# Side-chain preferences at a nanobody interface with a HicA family toxin

## The starting complex

The starting design was a 117-residue nanobody (VHH) modelled against an archaeal HicA family toxin from a type II toxin-antitoxin system. It sat with all three complementarity-determining regions (CDRs) on a surface formed by helix, strand and loop residues.

Target sequence: MRVYLKTNLKMNRRNLKAIKVVKALEKMGCILVRQTDHGVIVENPKNKKSTNVPTHRDILAVWIYNNIIRQLEIDKEELEQYL

Starting nanobody: QLQLVESGGGLVQAGGSMRLSCAASGFISDYDMGWHRQAPGKQRELVAKILLTLKTYDDSVKGRFTISRDNTKNTVYLQMNSLKVEDTAVYYCAAERTVGGVKRTYWGQGTQVTVSS

The predicted pose of the binder on its target:
């Protein structure tokens, strides 16, 4: 019961700070390409796919976070180990 | 309230080198850190900025200036090489981030750099 509750609290309290997501992507081996007025362009060097992370926002909406993962074609569970 | 203190300015001959330092009162790892400069009678302009490992430079200083940071010392540096008279300005350190949807920028008091011919 205590382990189950702790796991549920972690899932419900995940804080998707834009800067932490960029840091995690870099730790996975993604490349920071360029800073723009709309955020940081990040590239997955394995497939050359890129996307924008809107670093001028404090917290990313979950759909933005999931879209970043999909567009870069990276493993969500691996990324979350670095968050 | 993050506080920034610049140091390392002074008088230098054209062609010379100088390193500026910016000491912060707290952790800077999450900040977009930058150097700006303002010459007499001119607007303050961006010189260089660093976010995580990503560095950006104004075209007028590319190849001559290098921004760097040491997060363990809460310090940002600007290494200035091949200085020109037009680099004469007051140099300001800036730290910027967004918290709760609000962008905040903190400024230092500036340090004078004078390049003589």
């Amino acid at each position: 019961m205590r382990v189950y509750l702790k796991t549920n609290l972690k899932m419900n309290r995940r804080n998707l700070k834009a800067i932490k997501v960029v840091k995690a992507l870099e730790k996975m081996g993604c490349i920071l390409v360029r800073q723009t007025d709309h955020g940081v362009i990040v590239e997955n060097p394995k497939n050359k796919k890129s996307t924008n992370v809107p670093t001028h926002r404090d917290i990313l909406a979950v759909w933005i976070y999931n879209n970043i993962i999909r567009q870069l074609e990276i493993d969500k569970e691996e990324l979350e180990q670095y968050l | 309230q993050l506080q920034l203190v610049e140091s390392g300015g002074g008088l230098v001959q054209a062609g010379g080198s100088m390193r500026l330092s910016c000491a912060a009162s707290g952790f800077i790892s999450d900040y977009d850190m930058g150097w700006h400069r303002q010459a007499p009678g001119k607007q303050r302009e961006l010189v260089a900025k660093i976010l995580l490992t990503l560095k950006t430079y104004d075209d007028s200083v590319k190849g001559r200036f290098t921004i760097s940071r040491d997060n363990t010392k809460n310090t940002v540096y600007l290494q200035m090489n091949s200085l020109k008279v037009e680099d004469t300005a007051v140099y300001y350190c800036a730290a910027e981030r967004t918290v709760g949807g609000v962008k905040r920028t903190y400024w230092g008091q500036g340090t004078q750099v004078t390049v003589s011919s």

Residues are numbered sequentially along each chain, without an antibody numbering scheme. In CDR2, L51, L52 and L54 together covered the target's I19, V22, K23, L32, R34 and Q35, while T53 hydrogen-bonded to target E26 and K49 lay against target Q35. In CDR1, D30 formed a salt bridge with target K23, and D32 a hydrogen bond with target Q35. CDR3 met the target's H56 to D58 loop through T98 and G100. All structures and binding effects described here were computed rather than measured, however plausible they seem.

Each design carried one new nanobody mutation and was compared with the best design up to that point, termed the reference.

## CDR1 and CDR2 on the helix and strand

The mutation L to I at position 51, in CDR2, was predicted to impair binding. L51 had rested against target I19 and Q35, whereas the variant could not be placed reliably. Isoleucine is as large and hydrophobic as leucine but branches nearer the backbone, so shape probably mattered here.

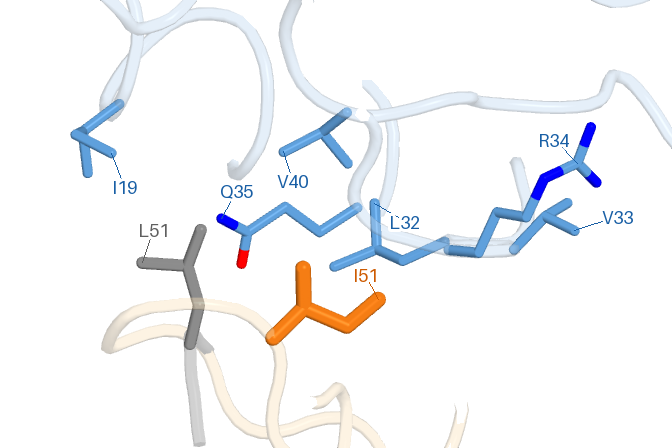
L to I at position 51, with the old side chain in gray, the new one in orange and target residues, including I19 and Q35, in blue. Each close-up shows one of several predicted models, with close polar atoms joined by dashes; the description keeps to bonds found in a majority of the models.

With D to F at position 30, in CDR1, the design came out behind in the prediction. D30 had touched target I19 and paired with target K23. The new arrangement was uncertain, but an uncharged ring cannot form that salt bridge and may have been too bulky.

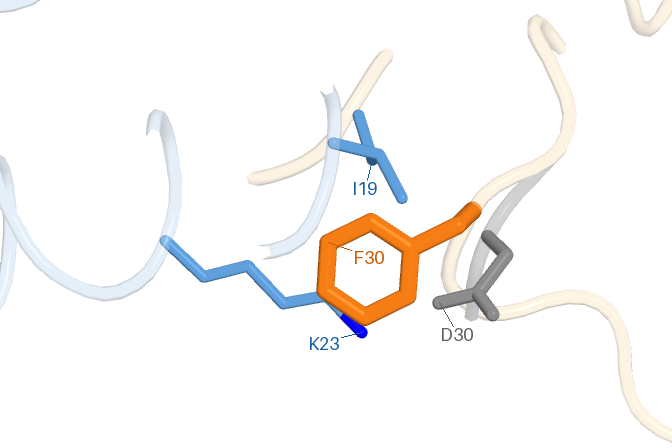
D to F at position 30, overlaid on the earlier design's pose, with target I19 and K23.

Changing L to V at position 54, in CDR2, was expected to hurt. The leucine had lain along target strand residues L32, R34 and Q35. No dependable pose emerged for valine, which may have been too short to span them.

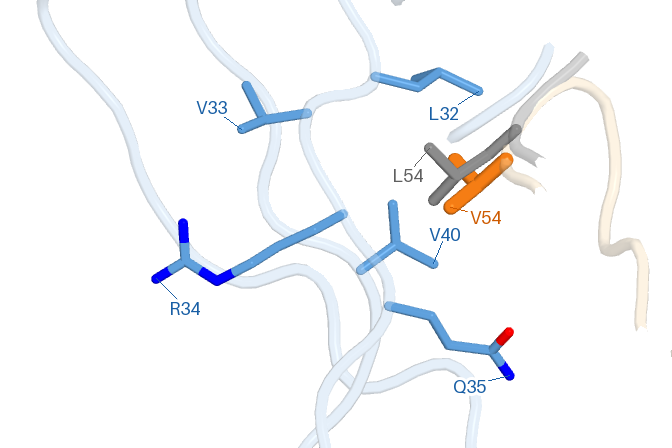
L to V at position 54, with target L32 to Q35 and V40.

The design carrying L to F at position 52, also in CDR2, was expected to be a weaker binder. L52 had fitted among target I19, V22, K23 and L32, whose aliphatic carbons suit a hydrophobic partner. The variant's contacts were unresolved, but a rigid ring plausibly fitted this patch less well.

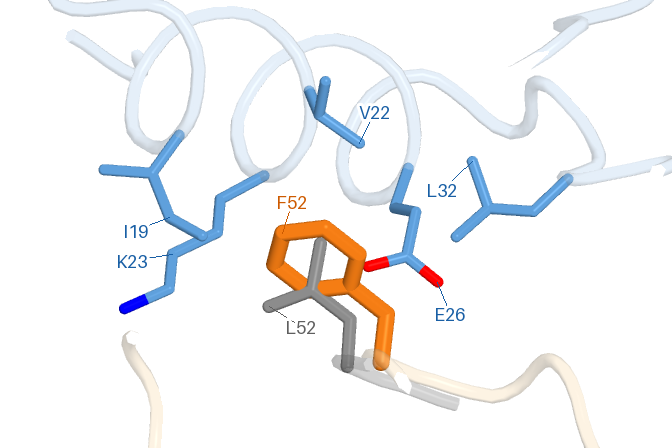
L to F at position 52, with target I19, V22, K23, E26 and L32.

Mutating L to Y at position 54 was predicted to impair binding. Leucine's contacts with target L32, R34 and Q35 had no well-defined replacement. Since both a smaller and a larger residue had fallen behind, the strand appeared to favor leucine's particular size and shape.

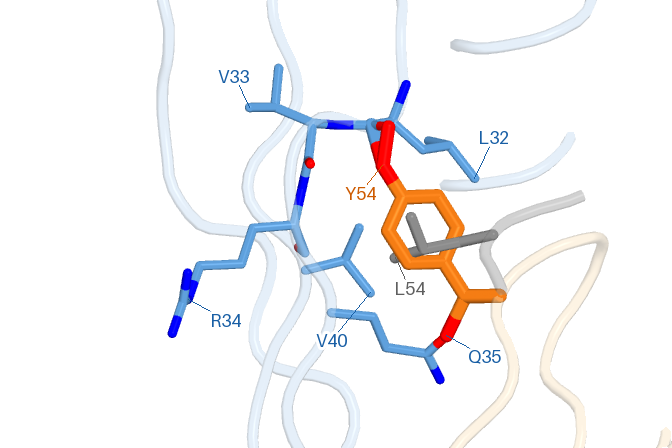
L to Y at position 54, with target L32 to Q35 and V40.

## Around the target's charged and polar residues

In CDR3, V to L at position 99 came out behind in the prediction. V99 had only grazed target D58, and the variant's placement was uncertain, so the contacts did not explain the result.

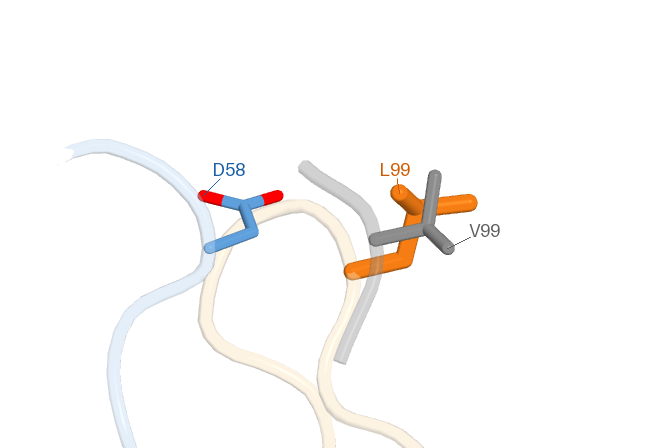
V to L at position 99, with target D58.

In CDR2, T to H at position 53 was expected to hurt. T53 had both leaned on target E26 and hydrogen-bonded to it. Histidine can also donate a hydrogen bond, but its ring may not have matched the geometry of the compact hydroxyl. No reliable pose was available to check this.

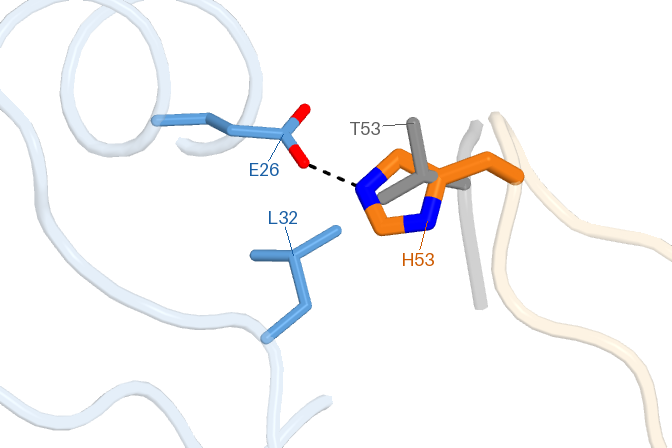
T to H at position 53, with target E26 and L32.

The charge reversal K to E at position 49, in CDR2, was predicted to impair binding. K49 had contacted target Q35, and the variant had no clear binding arrangement. Because Q35 is neutral, a broken salt bridge with the target could not account for the result. The starting design remained the reference.

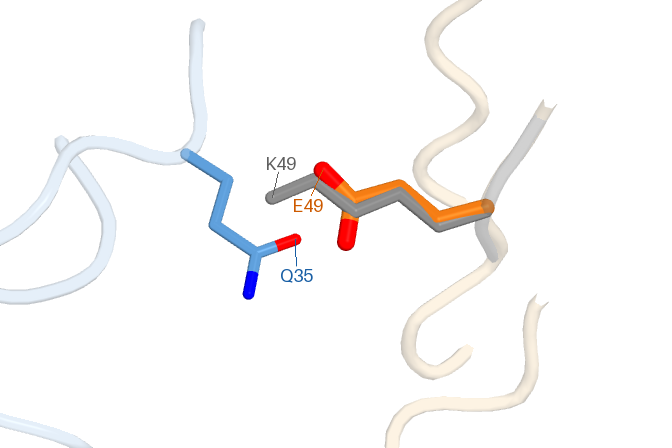
K to E at position 49, overlaid on the earlier design's pose, with target Q35.

The design with S to D at position 29, in CDR1, came out ahead in the prediction and became the reference. S29 had brushed target K23, while D29 made no persistent target contact. Nanobody T98 also lost its hydrogen bond to the backbone of target H56 and its packing against target D58. These changes did not explain the gain, although longer-range attraction to the target's basic residues might have contributed.

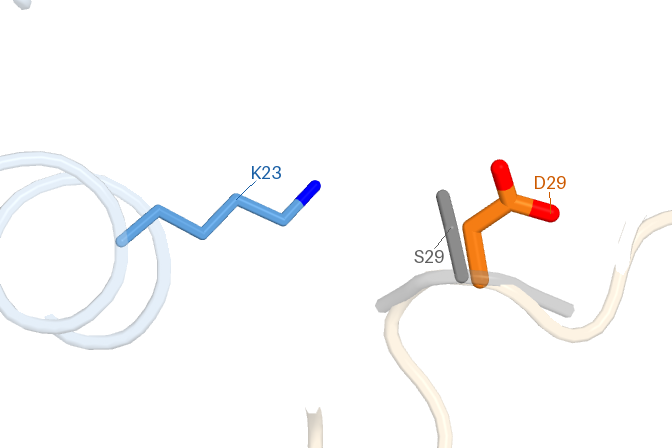
S to D at position 29, with target K23.

In CDR3, G to A at position 101 was predicted to improve binding and was carried forward with D29. Glycine had lightly touched target D58, whereas alanine lightly touched target R57. Nearby, nanobody T98 picked up packing against R57, a contact also seen at the start, and nanobody G100 gained a backbone-to-backbone hydrogen bond with D58. Alanine restricts backbone motion, so it may have steadied CDR3 against the target loop.

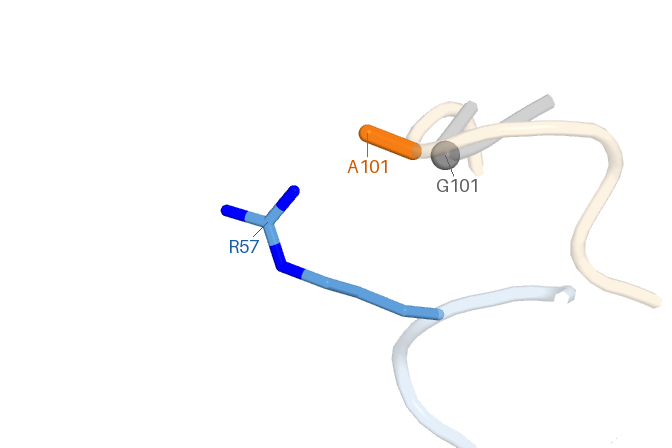
G to A at position 101, with target R57.

Against this reference, T to R at position 53 was expected to hurt severely. Threonine's hydrogen bond and packing with target E26 gave way to an uncertain pose. Arginine complements glutamate in charge but, like histidine, may have been too large for this position.

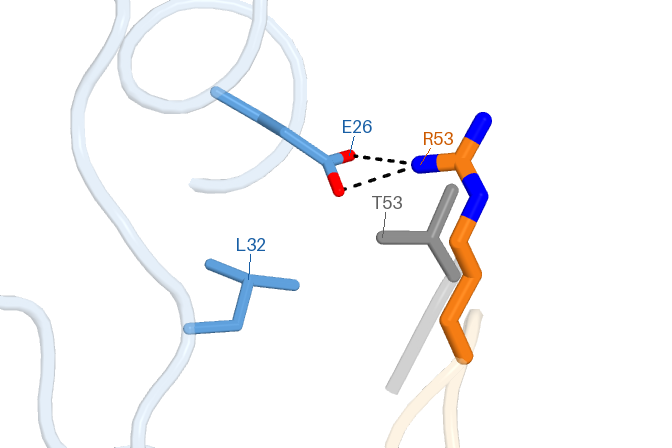
T to R at position 53, with target E26 and L32.

## CDR3 and the target loop

The design with G to S at position 100 was expected to be a weaker binder. The G100 backbone had hydrogen-bonded to target D58, which serine scarcely reached. Nanobody L54 also lost a contact with target V33 that was present in the reference. The loop may have depended on a conformation most accessible to glycine.

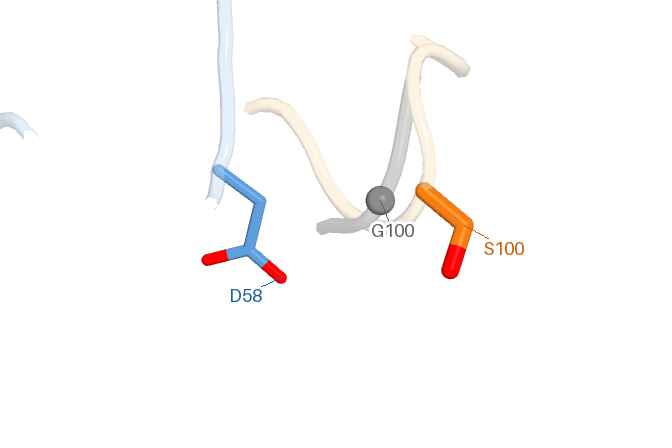
G to S at position 100, with target D58.

Changing G to Y at position 100 was predicted to impair binding greatly. Again, only a glancing contact replaced the hydrogen bonds to target D58, and nanobody L54 no longer met target V33. The larger penalty suggested that bulk added to the cost of losing glycine.

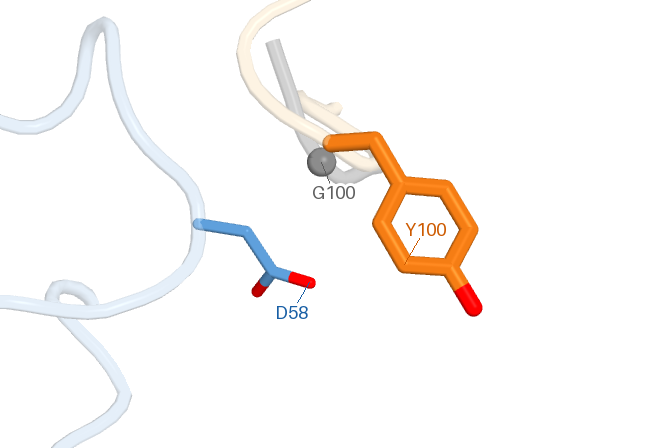
G to Y at position 100, with target D58.

## The target strand and neighboring E26

With L to F at position 54, the design came out far behind in the prediction. In the reference, L54 had spanned target L32, V33, R34 and Q35, but the variant could not be positioned with confidence. Phenylalanine is strongly hydrophobic, so this result, like those for valine and tyrosine, pointed to a requirement for shape.

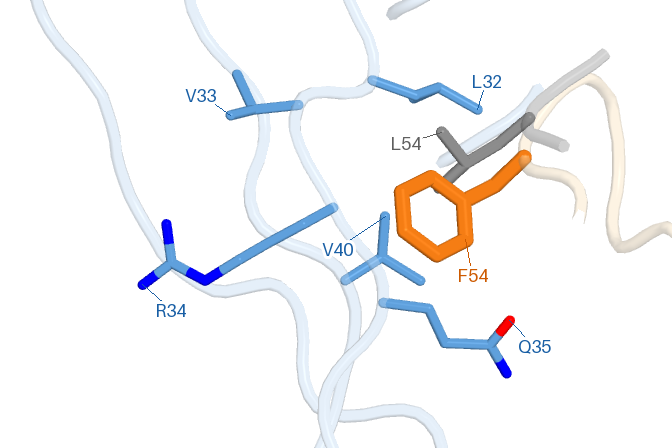
L to F at position 54, with target L32 to Q35 and V40.

In CDR1, D to T at position 32 was expected to help greatly, and this design became the reference. Both residues hydrogen-bonded to target Q35, so the contacts alone did not explain the difference. One possibility is that threonine supplied the bond without the cost of partly burying a charge.

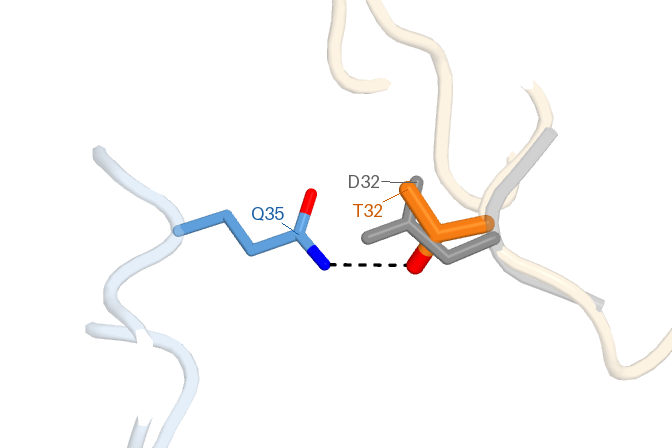
D to T at position 32, with target Q35.

The mutation T to A at position 53 was predicted to impair binding and was not retained. Alanine lost the hydrogen bond to target E26 and made only marginal contact with target E26 and L32. Taken with histidine and arginine, this suggested that the position needed both modest size and a hydrogen-bond donor.

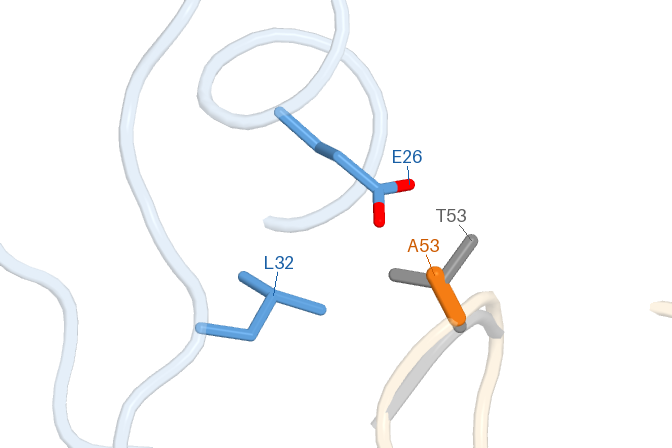
T to A at position 53, with target E26 and L32.

## The interface as a whole

The best design combined S to D at position 29, D to T at position 32 and G to A at position 101. It was expected to be a much stronger binder than the starting design, and its interface was modelled with confidence.

Final nanobody: QLQLVESGGGLVQAGGSMRLSCAASGFIDDYTMGWHRQAPGKQRELVAKILLTLKTYDDSVKGRFTISRDNTKNTVYLQMNSLKVEDTAVYYCAAERTVGAVKRTYWGQGTQVTVSS

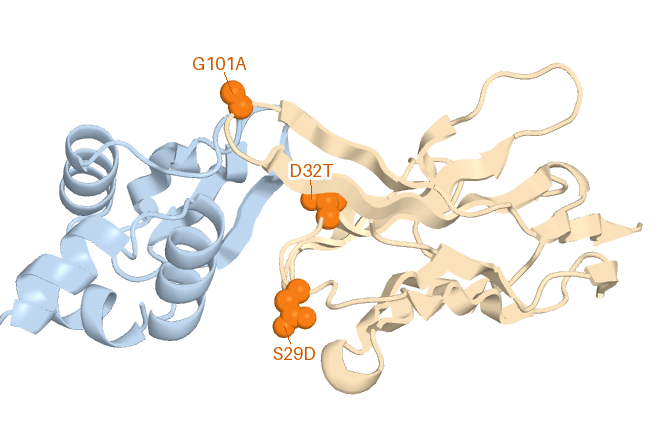
The final complex, with the target in pale blue, the nanobody in pale orange and side chains that differ from the start as orange spheres.

The predictions favored a hydrophobic core of leucines at nanobody positions 51, 52 and 54, covering the target's helix and strand. Beside it, they favored small, neutral hydrogen-bonding residues: T53 for target E26 and T32 for target Q35. Aspartate was preferred at nanobody positions 29 and 30 and lysine at 49, although in the final model D30 retained only its contact with target I19, and neither D29 nor K49 made steady contact.

At the target loop, the favored CDR3 kept G100 for backbone hydrogen bonds to target D58. Its T98 and A101 rested against target R57, and T98 also bonded to the backbone of target T55. The predictions argued against aromatic rings at nanobody positions 30, 52 and 54, branching next to the backbone at 51 and 54, glutamate at 49, leucine at 99, enlarging or truncating T53, and adding a side chain at 100.